Substitutions in a minibinder against a GyrI-like domain

The starting design was an 83-residue helical minibinder that rested its first and third helices against a GyrI-like domain-containing protein from a Verrucomicrobiae bacterium.

Target: MLSPLTIETVPAQPAAVIRLTISRDEIQETMCPAISELMEAVTSQGIGPVGPLYSYHFRIFPEGFDFEAGVPVSSPVQPVGRVQAGELPAATAIRTVYTGPFEGLEAAWKAFKGLVDEAGHSLTGTVWEAYLTDPNQEPDSSKYQTQLNCTIA

Starting design: SYMEQYFRLIGRLFKAQAPKVLRRERNPRKKRRLARIFARMSRLIDRTIELIARGDPRSVALALEYFRRFVRALRESMRVRRR

No experiments were involved: all structures and binding effects here were computed predictions. Helix 1 ran from the target's Pro49–Pro52 loop toward Phe102 and Tyr144, while helix 3 followed the target helix bearing Glu29, Ser36 and Glu40. Each candidate was built on and compared with the best so far, called the working design.

The first candidate combined E4M and Y6R in helix 1. Glu4 had grazed the target's Pro135, and Tyr6 had packed against its Leu53. The pair was predicted to weaken affinity and was dropped. The binder shifted, with Arg6 lying against the target's Met39 and Leu53 and Met4 brushing Asp134. A charge may have suited that nonpolar patch poorly, though neither substitution was tested alone.

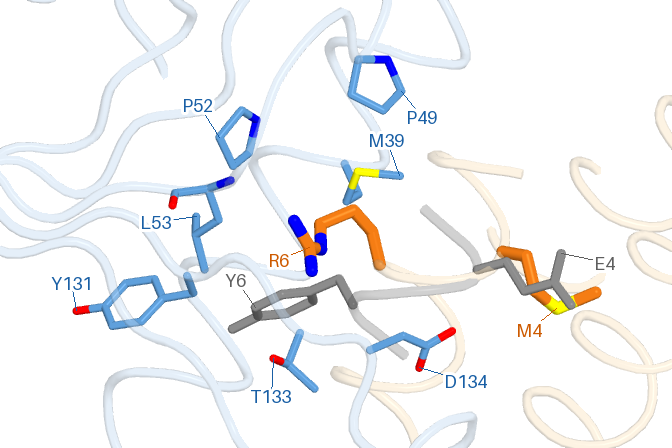
Y6R and E4M near the target's Met39, Leu53 and Asp134, with old side chains gray, new ones orange and target residues blue. Dashes in these pictures mark polar contacts in a single prediction; a bond that most other predictions lack is treated as absent in the text.

L9V shortened a helix 1 leucine that had rested on the target's Phe102 and Tyr144. This variant was expected to bind far more weakly, and no reliable pose emerged. Valine, shorter and branched next to the backbone, probably fitted both the helix and this aromatic surface less well.

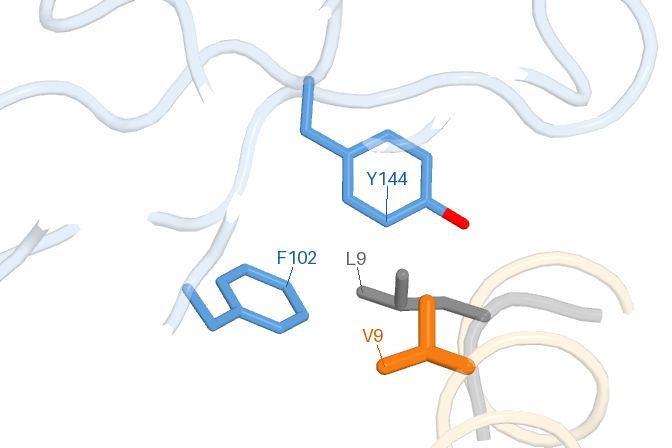
L9V beside the target's Phe102 and Tyr144.

L9V was then paired with R12S. Arg12 had packed on the target's Pro139 and hydrogen-bonded to its backbone. There was reason to expect weaker binding, and the pair was set aside. Val9 touched the target's Phe102, while Ser12 hydrogen-bonded to Tyr144. That bond may explain why the loss was smaller than with L9V alone.

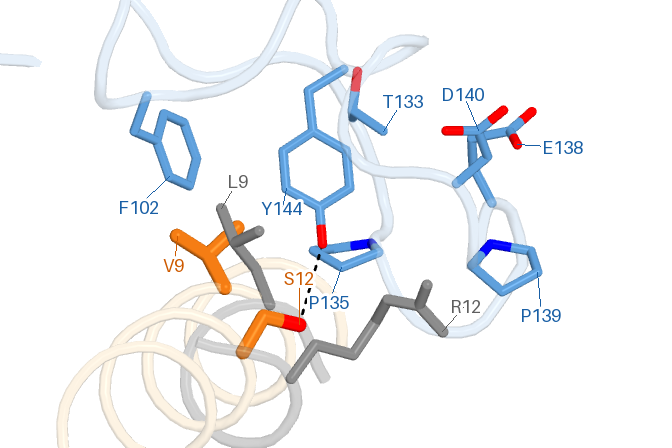
R12S and L9V near the target's Phe102, Pro139 and Tyr144.

R68E reversed the charge of a helix 3 arginine that had formed a salt bridge with the target's Glu40. It was computed to impair binding and gave no dependable pose. Attraction between opposite charges had presumably become repulsion.

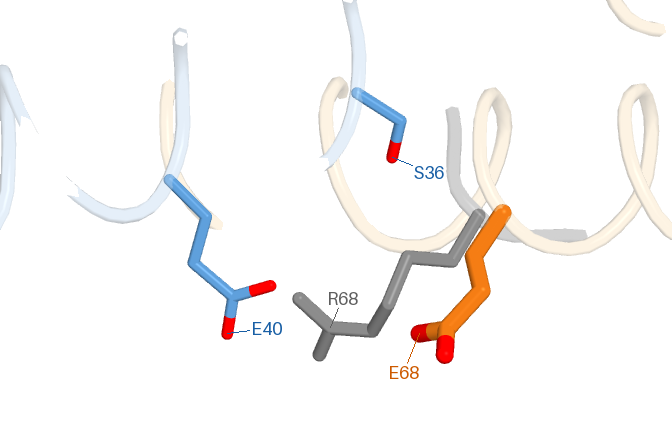
R68E with the target's Ser36 and Glu40.

E65R and M78Q came together in helix 3, where Glu65 had made no lasting target contact and Met78 had lain against the target's Glu29. Their predicted effect was favorable, and this became the working design. Arg65 still made no lasting contact, and Gln78 stayed against Glu29. A polar amide or added positive charge might suit this acidic stretch, but the credit could not be divided.

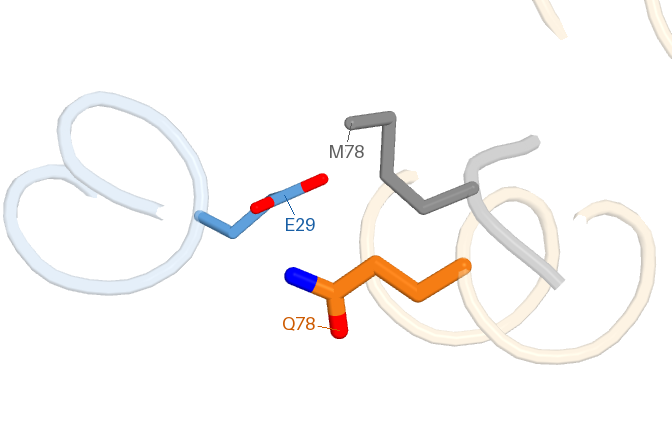
M78Q next to the target's Glu29.

R58E changed another helix 3 residue without a steady target contact. The modelled effect on binding was neutral, so Arg58 stayed. Glu58 also remained clear of the target, which probably explained the tolerance, although the binder's Gln17 gained a hydrogen bond to the target's Glu103.

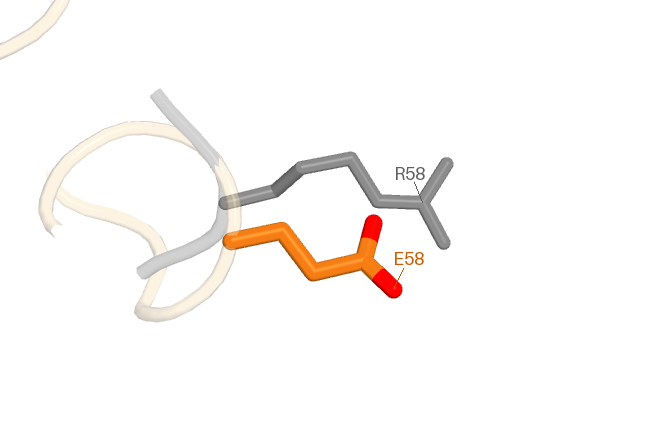
R58E, with no target residue near enough to draw.

L9I replaced the leucine on the target's Phe102 and Tyr144 with its isomer. Predicted affinity fell, and leucine was retained. Ile9 only grazed the target's Ile35, and the binder's Leu64 lost touch with the target's Glu40. Since isoleucine branches like valine, shape seemed to matter beyond hydrophobicity.

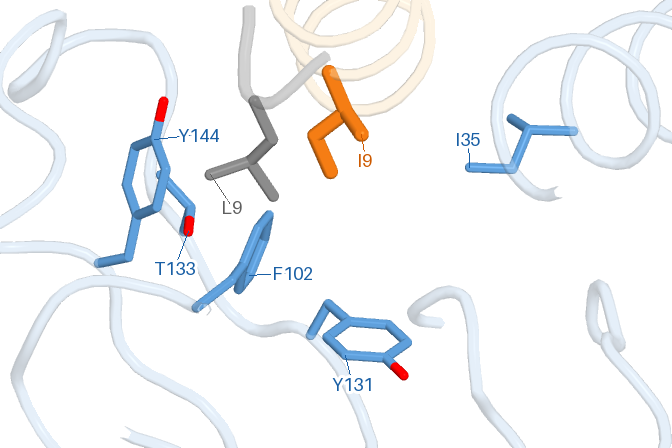
L9I among the target's Ile35, Phe102 and Tyr144.

The next candidate joined Q5M to L9I. Gln5 had packed along the target's Thr133–Pro135 and hydrogen-bonded to the backbone of Leu132 and Thr133. The variant was expected to bind much more weakly and had no credible pose. The loss exceeded that of L9I alone, plausibly because methionine could not supply the hydrogen bonds used in this orientation.

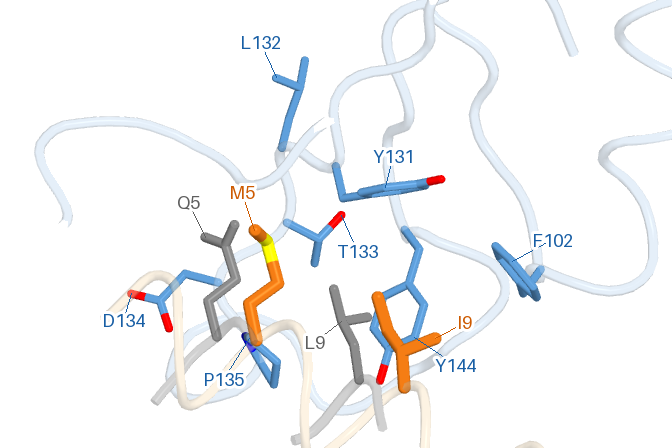
Q5M and L9I near the target's Leu132–Pro135, Phe102 and Tyr144.

Q17T shortened a helix 1 residue that had only brushed the target's Gln28. The prediction pointed to weaker binding, so Gln17 stayed. Thr17 brushed the same residue, and the contacts did not explain the loss.

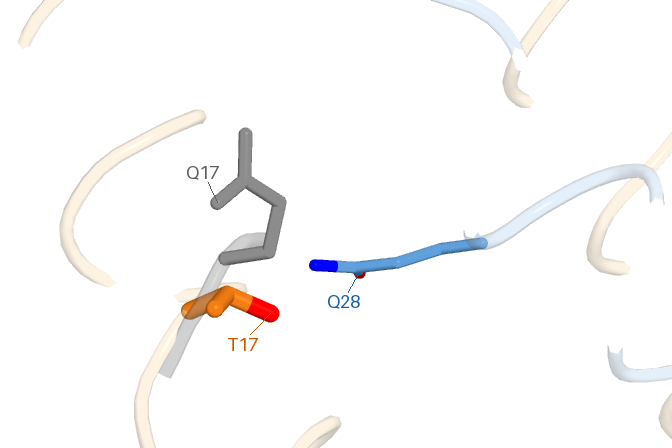
Q17T beside the target's Gln28.

Y2V and F67N removed aromatic rings from both helices. Tyr2 had covered the target's Pro49–Pro52 loop, and Phe67 had rested on its Ser36. Together they barely moved predicted binding and were not adopted. Val2 kept to the target's Pro49, and Asn67 hydrogen-bonded to Glu40. The binder shifted, bringing its Ile10, Leu13 and Gln17 against the target's Met39, Cys32 and Gln28 respectively, which perhaps offset the lost packing.

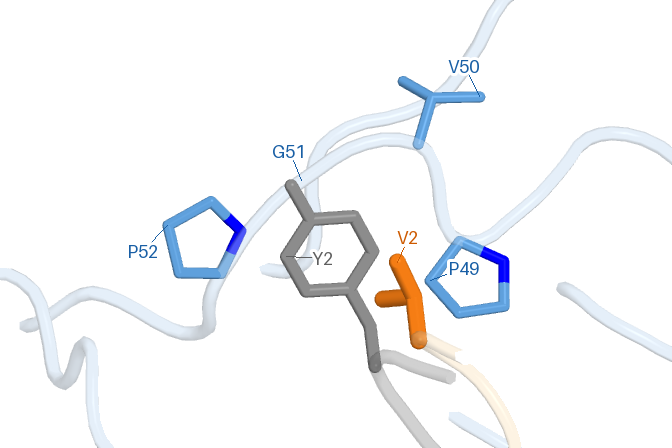
Y2V at the target's Pro49–Pro52 loop.

Y2D changed the same loop-covering tyrosine, alongside L74W in helix 3, where Leu74 had touched the target's Glu29 and Cys32. The computed effect was neutral, and neither was kept. In a shifted pose, Asp2 lay on the target's Pro49 and Trp74 on Pro33. New hydrogen bonds from the binder's Glu4 and Arg8 to the target's Asn136 may have compensated for the missing tyrosine ring.

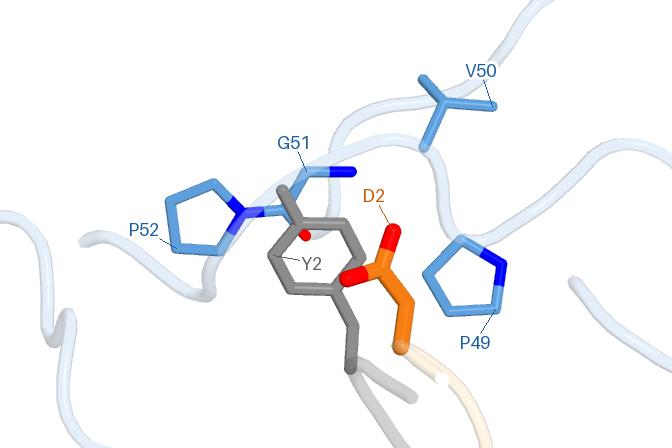
Y2D at the target's Pro49–Pro52 loop.

L9Q and R68K altered the leucine on the target's aromatic patch and the arginine paired with its Glu40. Predicted binding was far below that of the working design, with no trustworthy pose. Lysine preserved the charge, making polar glutamine the likelier culprit, but the pair could not settle this.

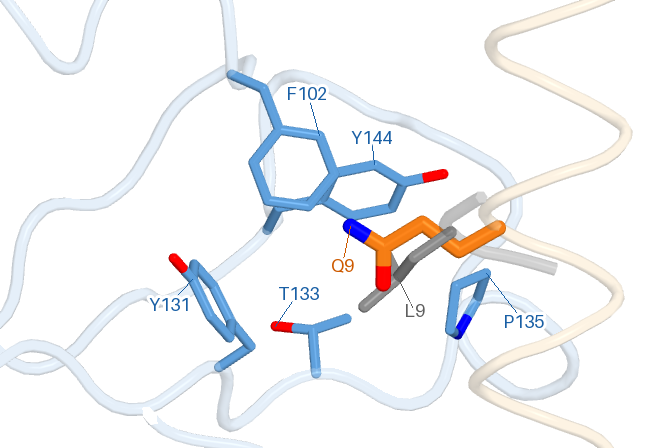
L9Q near the target's Phe102 and Tyr144.

L13N came with R83H. Leu13 in helix 1 had packed on the target's Phe102, whereas the terminal Arg83 had no steady contact. Predicted affinity dropped sharply, and again no reliable pose emerged. Losing nonpolar packing at position 13 was the more plausible cause, though it was not isolated.

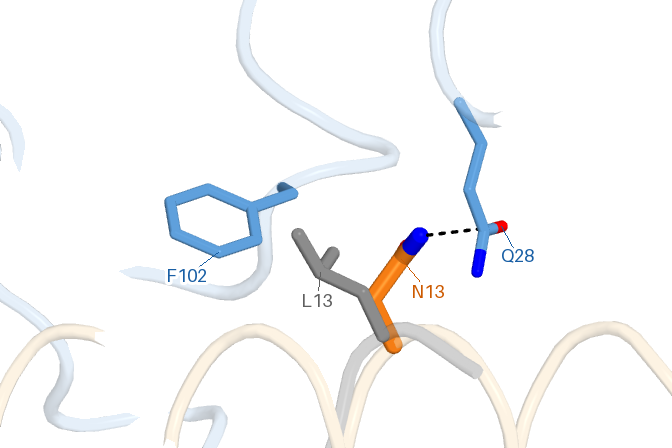
L13N with the target's Gln28 and Phe102.

V60K placed a long, charged side chain in helix 3, where valine had just reached the target's Thr43. This variant was expected to bind far more strongly and became the working design. Lys60 made no steady target contact, but the binder moved. Its Ile10, Leu13 and Gln17 met the target's Met39, Cys32 and Gln28, while its Gln5 lost the backbone hydrogen bonds. Lysine may have favored this seating indirectly, yet similar contacts had appeared with Y2V and F67N without benefit, so they did not fully explain the gain.

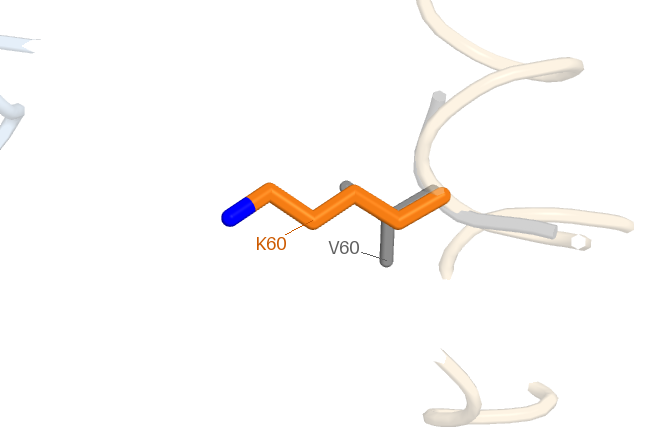
V60K, with the old binder overlaid on the new pose and no target residue near enough to draw.

Y2M and L9F followed. Tyr2 still covered the target's Pro49–Pro52 loop, but Leu9 now only skimmed its Ile35, Leu53 and Phe102. There was reason to expect neither stronger nor weaker binding, and the pair was not kept. Met2 touched the target's Pro49 and Gly51, and Phe9 packed against the residues leucine had skimmed. Fuller packing there may have balanced reduced coverage of the loop.

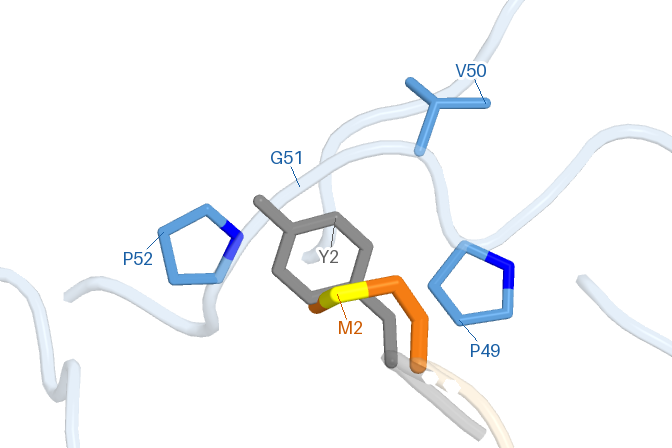
Y2M at the target's Pro49–Pro52 loop.

L9M changed that lightly engaged leucine alone. Modelled binding hardly changed, and Leu9 remained. Met9 packed on the target's Leu53, suggesting that a flexible nonpolar chain could stand in for leucine in this pose.

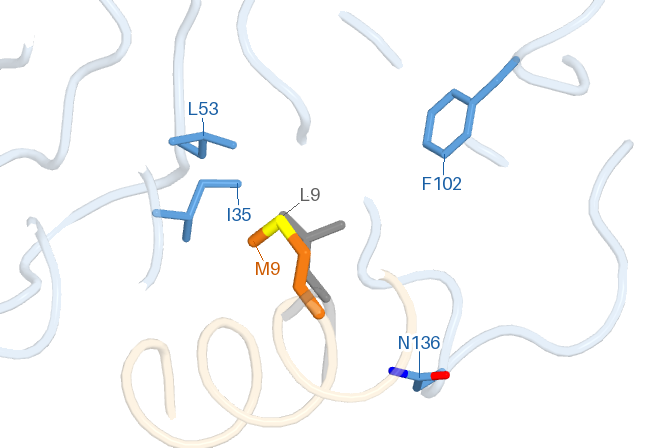
L9M among the target's Ile35, Leu53 and Phe102.

The best design overall carried E65R, M78Q and V60K. It had a confidently modelled interface and was predicted to bind far better than the start.

Final design: SYMEQYFRLIGRLFKAQAPKVLRRERNPRKKRRLARIFARMSRLIDRTIELIARGDPRSKALALRYFRRFVRALRESQRVRRR

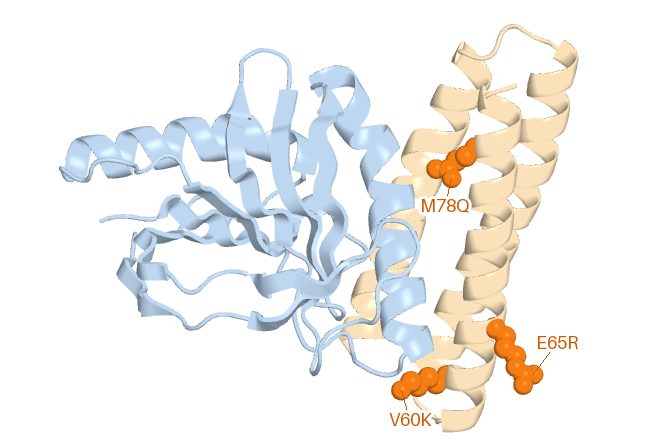
The final complex, with the target pale blue, the binder pale orange and side chains differing from the start shown as orange spheres.

The predictions favored a largely nonpolar face on helix 1. The binder's Met3, Tyr6, Phe7, Ile10 and Leu13 covered a target surface including Met31, Cys32, Ile35, Met39, Pro49 and Leu53, with Tyr6 also hydrogen-bonding to the backbone of Gly51 and Leu53. On helix 3, Leu64, Phe67, Val71 and Leu74 packed along the target helix from Pro33 to Thr43. Binder position 9 suited leucine, or methionine and perhaps phenylalanine in the final pose, while position 2 tolerated several replacements, each tested in a pair.

Around this core, the predictions favored long polar and basic side chains. The binder's Arg12 hydrogen-bonded to the target's Pro139 backbone and Tyr144, and its Gln17 to Gln28. Binder Arg24 and Arg81 paired with the target's Glu29, and Arg75 with Glu40. Lysine was preferred to valine at position 60 despite lacking a steady contact. The predictions argued against valine or isoleucine at 9, threonine at 17 and an acid facing the target's Glu40, and, less certainly, against arginine at 6 or polar amides at 9 and 13.